# Side chain by side chain: a minibinder against an AsnC family regulator

A phenylalanine on one of the target's β-strands marked the place where a helix and a strand of the binder came together. The target was an AsnC family transcriptional regulator from Verrucomicrobiota, possibly a single domain of it, and its partner was a 63-residue minibinder. All structures and outcomes here were predicted computationally, and none was tested by experiment.

Target sequence: MEKLLKLITDGEALSTEQMGKILGLTRDELDAEFQKLIDANILLGWRAVLNPDVDDSMVHAAIELRINPERDGGFDKLAQRISKFDQVDSCFLMSGAYDLLLFVKAKSLRGVASFVYEKLATIGGVTSTATHFFLKTYKQQGFIIQKDSANGDRLMYSP

Starting binder sequence: SDKEFLKKLADKGVRPLVKNEKKGGTTTEYIVYKVDEDGNITEVALKTDDEDEFLDAFKKAVQ

The two are predicted to dock like this:
């Protein structure tokens, strides 16, 4: 269980067979260990980490929200409401000058701006937003995105 | 595409920012600023409430 969790978080693309051999588990035992992680709400899901340049139609942004704490009391209810929008990939309660940090996606710059204006800025309790667009991604989820000739994947070609 | 424009802006040291505030009504402010190689803001190149003017600034910045 602890060994399985470490194995799946190290970022290597291991097959079920490879994981079973490393852990000394049968396929059925490995499946049972995965189910324990799911049932305990430890393993939330699976998602491939793709080079963001694969889909050049998507625009990503970080949005800082400030919230009036005198309206309804807690942040949780508002954050849960905001987290339900499909455009929102992440929602964090932050320490510092703003209250929530969102990572969002849309099909265009106008799409991001429209989402903010129409869906976020209109929510009672949201006093301000600031939207910062991703310009270039260098590393995401522990994976280096841009592997130029100056970096470690030069093994794959020679000039 | 808009993603390709954003990538080109990174190379030009041009940074878009959109702000909304509720002070007697919702106001939207579109800002384009420039940075030097160290990431310091050197200029606020545009500040407008006109979304089309803001989007046009991107087109000019990559030309």
């Amino acid at each position: 269980m602890e060994k399985l969790l470490k194995l799946i978080t190290d970022g290597e693309a291991l097959s079920t067979e490879q994981m079973g051999k490393i852990l000394g588990l049968t396929r059925d035992e490995l499946d049972a260990e995965f189910q324990k992680l799911i049932d305990a709400n430890i393993l939330l899901g699976w998602r491939a980490v793709l080079n963001p340049d694969v889909d050049d139609s998507m625009v990503h942004a970080a949005i800082e929200l400030r919230i009036n704490p005198e309206r309804d009391g807690g942040f949780d209810k508002l954050a849960q409401r905001i987290s339900k929008f499909d455009q929102v990939d992440s929602c964090f309660l932050m320490s510092g000058a703003y209250d929530l940090l969102l990572f969002v996606k849309a099909k265009s710059l106008r799409g991001v701006a429209s989402f903010v204006y129409e869906k976020l800025a209109t929510i009672g309790g949201v006093t301000s937003t600031a939207t910062h667009f991703f310009l270039k991604t260098y590393k995401q989820q522990g994976f280096i995105i841009q592997k130029d000739s100056a970096n470690g994947d030069r093994l794959m070609y020679s000039p | 595409s808009d993603k390709e424009f954003l990538k080109k802006l990174a190379d030009k040291g041009v940074r878009p920012l959109v702000k909304n505030e509720k002070k007697g009504g919702t106001t939207t402010e579109y800002i384009v600023y420039k940075v030097d190689e160290d990431g310091n803001i050197t200029e606020v190149a545009l500040k407008t409430d006109d979304e089309d003017e803001f989007l046009d600034a991107f087109k000019k910045a990559v030309q």

In the starting model, the binder's first strand paired with the target strand running from T127 to F133, the phenylalanine just mentioned. Its first helix lay against target V59, L109, F133 and L135 and reached the acidic stretch from D53 to D56. Its second strand touched target Y117, and its second helix met target L109 and R110. Each design was made by editing the best binder so far, called the reference, and was compared with it.

1. N20E replaced a first-strand asparagine that rested against target A121 and hydrogen-bonded to target T129, including a bond between their backbones. The design was predicted to bind more weakly, and N20 stayed. The edited binder could not be placed reliably on the target, so there were no new contacts to interpret. Glutamate's extra length or negative charge may have been a poor match for this closely paired stretch.

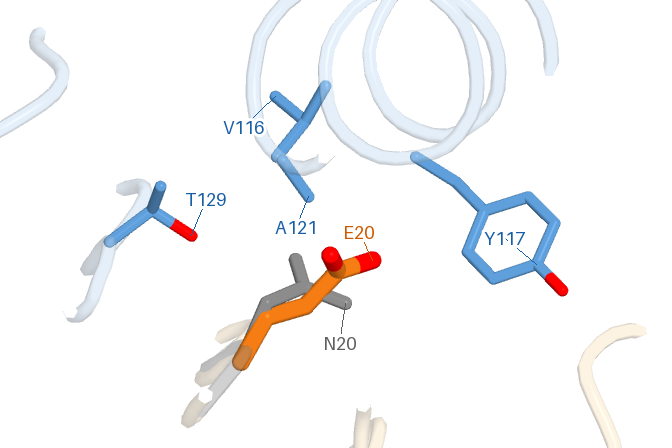
N20E is shown with target V116, Y117, A121 and T129, with the old side chain in gray, the new one in orange and target residues in blue. Here and below, any dashes link polar atoms that lie close in one sampled model; a bond that most other predictions lack is treated as absent in the text.

2. D2N removed the charge from a first-helix aspartate that lay against target S108 and L109 and hydrogen-bonded to the L109 backbone. Predicted binding was about the same, so the edit was not kept. The asparagine touched target V59 and bonded to target D56 and K107 instead, while its neighbours rearranged their own contacts. One set of polar interactions seems to have been traded for another of similar worth.

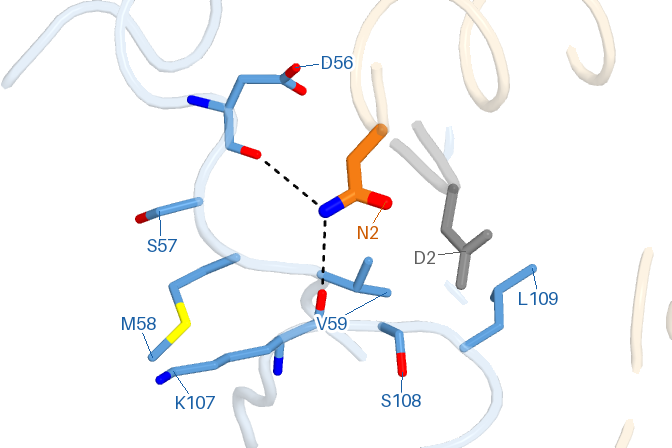
D2N is shown among target D56, V59, K107, S108 and L109.

3. F58L shortened a second-helix side chain that had leaned on target L109. This design was predicted to bind far more tightly and became the reference. The leucine made no lasting contact with the target, and the small shifts at binder S1 and D2 did not explain so large a gain. Possibly the smaller residue let the binder's helices settle better against each other and the target.

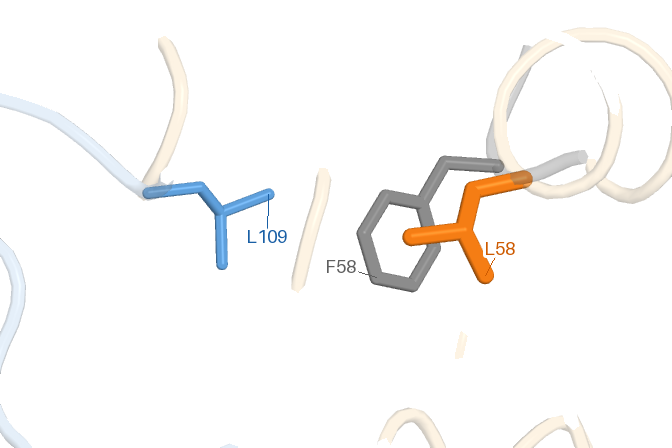
F58L is shown with target L109.

4. L6I swapped leucine for its isomer at a first-helix position nestled against target V59 and L135. The model predicted that it would bind far more weakly, and leucine was retained. Isoleucine still touched both residues and reached target L109 too, so contacts alone were a poor guide. Because isoleucine branches next to the backbone, it may have fitted this hydrophobic patch awkwardly or made the helix less favourable.

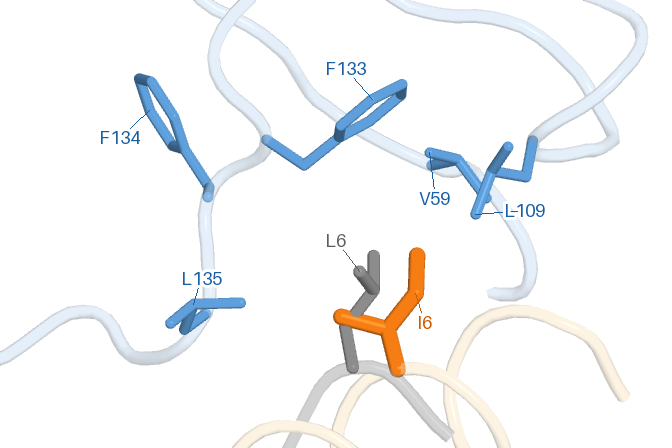
L6I is shown against target V59, L109, F133 and L135.

5. E21F put an aromatic ring in place of a first-strand glutamate that only grazed target T127 and S128. The prediction was essentially unchanged, as was the reference. The ring settled against target S128, while binder K22 lost a hydrogen bond to the backbone of target V126. These changes may have cancelled, or the position may simply have been too peripheral to matter.

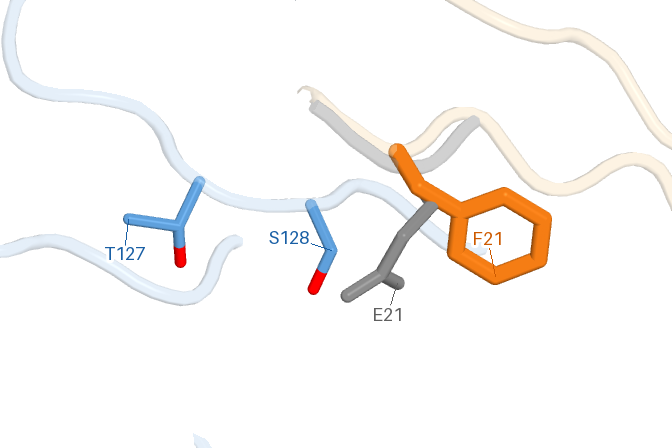
E21F is shown beside target T127 and S128.

6. E4Q neutralized a first-helix glutamate that sat near another negative charge, target D56. The design was predicted to bind about as tightly as the reference and was set aside. Glutamine both touched and hydrogen-bonded to D56. Replacing a repulsion with a hydrogen bond looks attractive, but water weakens both at a protein's surface, which may be why little changed.

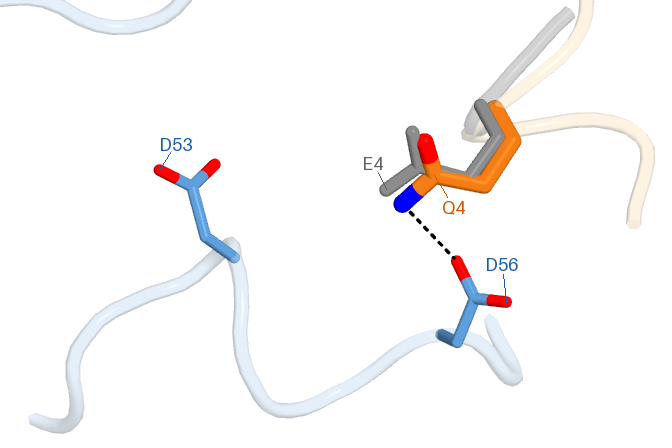
E4Q is shown with target D53 and D56.

7. K8A+E21H changed a first-helix lysine with no persistent target contact, together with the glutamate that skimmed target T127 and S128. Predicted binding held level, and neither edit went forward. The alanine stayed clear of the target, and the histidine brushed the same residues as the glutamate had. Taken with E21F, this suggested that the side chain at binder position 21 contributed little.

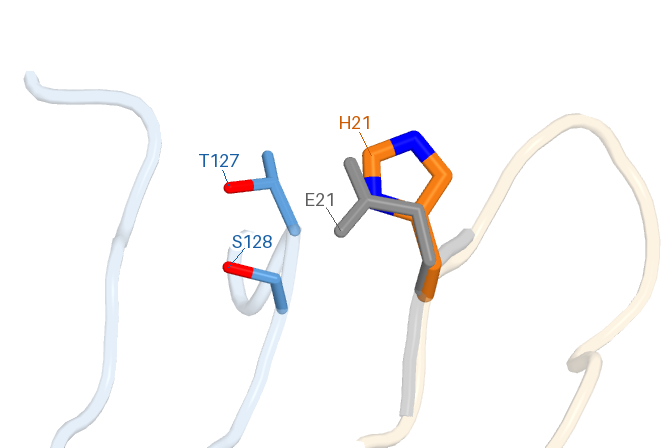
E21H is shown next to target T127 and S128.

8. F5L replaced a first-helix phenylalanine that rested on target L109. The resulting binder was predicted to bind more tightly, and F5L joined F58L in the reference. The leucine itself hardly reached L109, but binder D2 and L55 now lay against that target residue. Removing the ring probably gave them room to approach, showing how an edit might act through other residues.

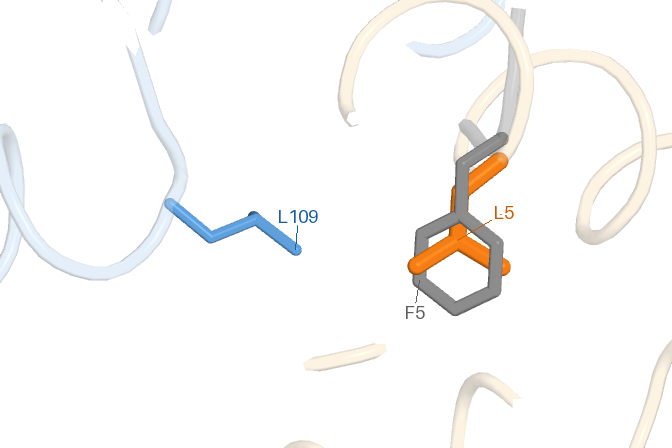
F5L is shown with target L109.

9. K22Y altered a first-strand lysine that hydrogen-bonded to the backbone of target A121, I123 and V126, and both touched and paired with target T127. No appreciable change in binding was predicted, so lysine remained. Tyrosine kept the backbone pairing and spread over target A121, V126, T127 and S128, while binder K19 and N20 lost some contacts. The added packing apparently did no more than repay those losses and the lysine's hydrogen bonds.

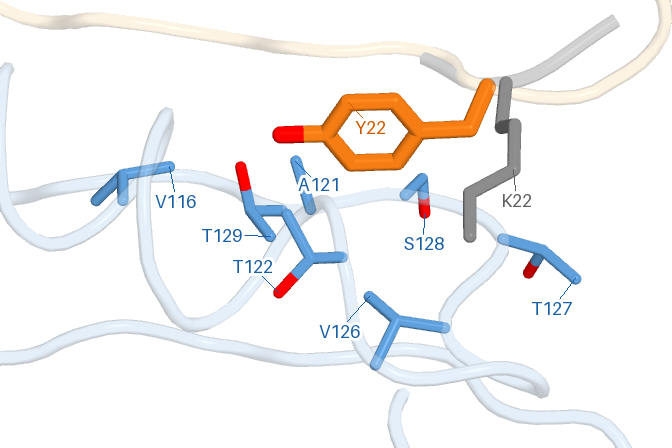
K22Y is shown among target A121, V126, T127 and S128.

10. N20D introduced a charge, with almost no change of shape, at the asparagine that touched target A121 and bonded to target T129. It was predicted to bind more weakly and was dropped. Aspartate preserved those contacts and also pressed against T129, although binder K22 lost its bond to target V126. Since both acidic replacements fared worse, the cost of partly burying a negative charge was a likelier common cause than length.

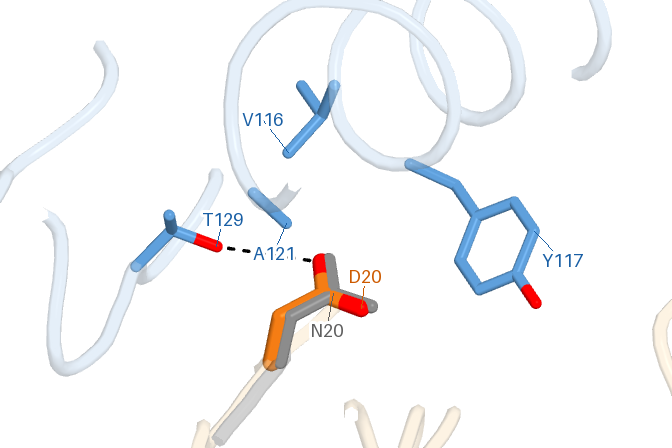
N20D is shown with target V116, Y117, A121 and T129.

11. A10L enlarged a first-helix alanine lying against target L135 and K136. With leucine there, the binder was predicted to bind more weakly, so alanine was kept. The leucine touched the same two residues, but the salt bridge between binder D11 and target K136 disappeared. The extra bulk may have pushed that lysine away from its partner.

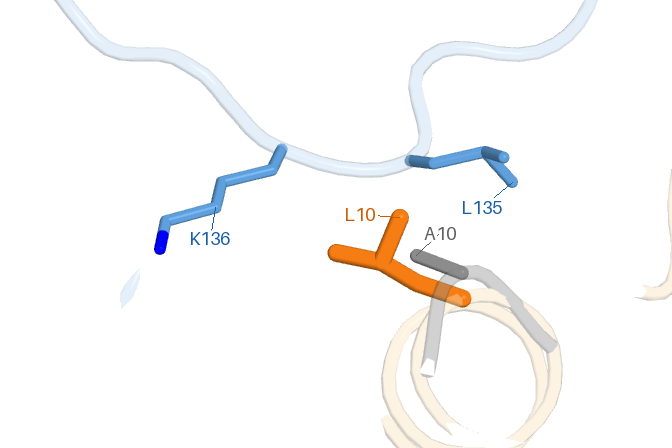
A10L is shown against target L135 and K136.

12. K7Y+K22V replaced two lysines: K7 had formed a salt bridge with target D53, and K22 had bonded to the target backbone at A121, I123, V126 and T127. The pair was predicted to bind more tightly, and both edits entered the reference. The tyrosine lay along target K136 and K147 and hydrogen-bonded to the latter. The valine, a residue well suited to strands, touched target A121 and T127 and kept the backbone pairing. Either edit could have supplied the gain, as neither was tried alone.

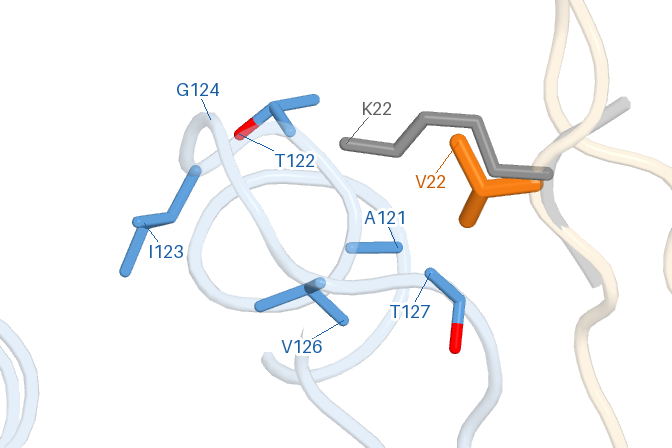
K22V is shown with target A121, I123, V126 and T127.

13. K3H changed a first-helix lysine that touched target P52 and D56 and hydrogen-bonded to the backbone of target P52 and D55. Binding was predicted to be much as before, and the reference stood. Histidine kept the packing and the bond to P52, and bonded to the backbone of target M58 in place of D55. A full positive charge therefore seemed dispensable here, despite the acidic surroundings.

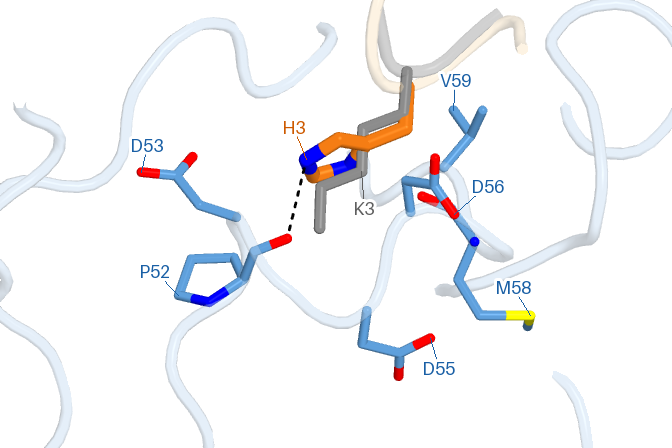
K3H is shown among target P52, D55, D56 and M58.

14. D2W placed a large ring system where aspartate had touched target S108 and L109 and bonded to the L109 backbone. The design was predicted to bind more weakly and went no further. Tryptophan contacted target V59, S108 and L109 but made no hydrogen bond, and binder L6 lost touch with target F133. Unlike the earlier asparagine, it offered no substitute polar bonds, and its bulk may also have disturbed the helix's seating.

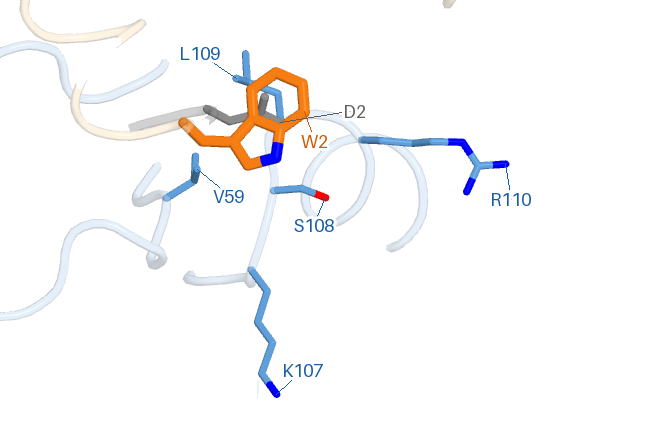
D2W is shown with target V59, S108 and L109.

15. T26S removed a methyl group from the second-strand threonine that rested against target Y117. The trimmed binder was predicted to bind more weakly, so threonine stayed. Serine made only glancing contact with target Y117 and A121. The methyl group had probably provided useful packing against the aromatic ring, and threonine's greater preference for strands may also have helped.

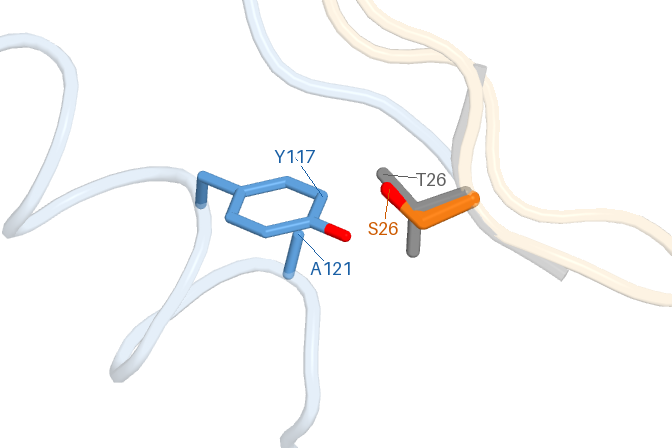
T26S is shown beside target Y117 and A121.

16. V22N put a polar amide in place of the valine that touched target A121 and T127. The prediction was for weaker binding, and valine was retained. Asparagine kept the contact and pairing with T127 and added hydrogen bonds to the backbone of target A121 and V126. Those bonds may not have repaid the cost of shedding water and losing a good strand former. This supported valine over asparagine, without settling which edit had mattered in design 12.

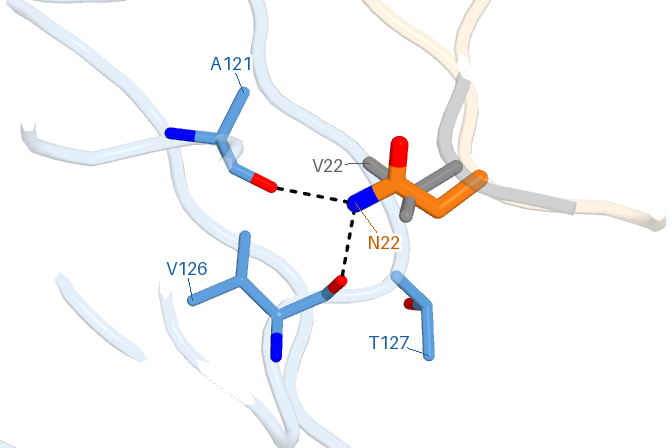
V22N is shown with target A121, V126 and T127.

17. L17H+T28I changed a first-strand leucine lying against target H132 and a second-strand threonine that just reached target Y117. This combination was predicted to bind far more weakly, and neither edit was kept. Histidine still met H132, isoleucine had no consistent target contact, and binder K19 came away from target A130. These modest shifts did not account for the size of the drop. Lost hydrophobic packing or a disturbed binder sheet was plausible, but the two edits' effects could not be separated.

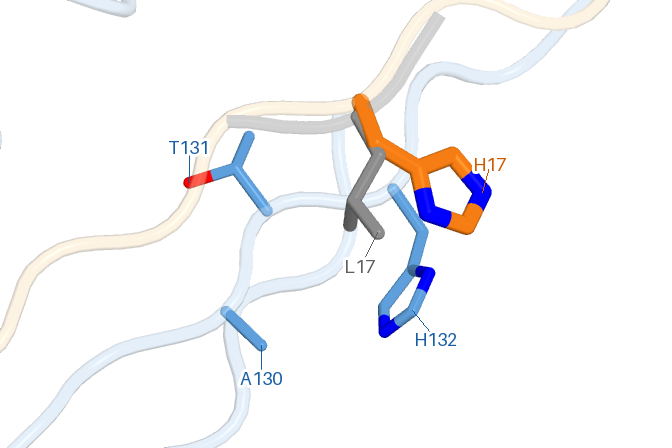
L17H is shown with target A130, T131 and H132.

The best binder overall was design 12, which carried F5L+K7Y+K22V+F58L. It was predicted to bind far more tightly than the starting binder, and its interface was modelled with confidence.

Final binder sequence: SDKELLYKLADKGVRPLVKNEVKGGTTTEYIVYKVDEDGNITEVALKTDDEDEFLDALKKAVQ

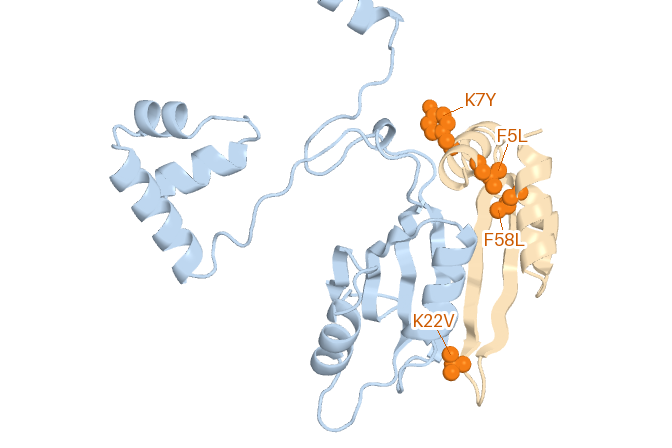
The whole final complex is shown with the target in pale blue, the binder in pale orange and the side chains that differ from the start as orange spheres.

Taken together, the predictions favoured a binder whose first strand paired with target T127, T129 and T131 through the backbones of binder V22, N20 and V18. Along that strand, they preferred neutral asparagine to either acid at position 20, and valine to asparagine at position 22. In the best model, binder L17 lay against target H132, and binder P16 and V18 covered target F133. On the next strand, threonine at position 26 served better than serine against target Y117.

In the helices, the predictions favoured fit over bulk: leucine at binder position 6 for the target's V59, L109, F133 and L135 patch, alanine at position 10, and leucine rather than phenylalanine at positions 5 and 58. Binder position 2 suited a small residue able to hydrogen-bond. Around these, binder Y7 met target K136 and K147, while salt bridges, never edited directly, joined binder D11 to target K136 and binder E51 and D52 to target R110.

The edits tried at binder positions 3, 4, 8 and 21 made little predicted difference. The changes to avoid, according to the models, were isoleucine at position 6, large side chains at 2 or 10, negative charge at 20, and the L17H+T28I combination.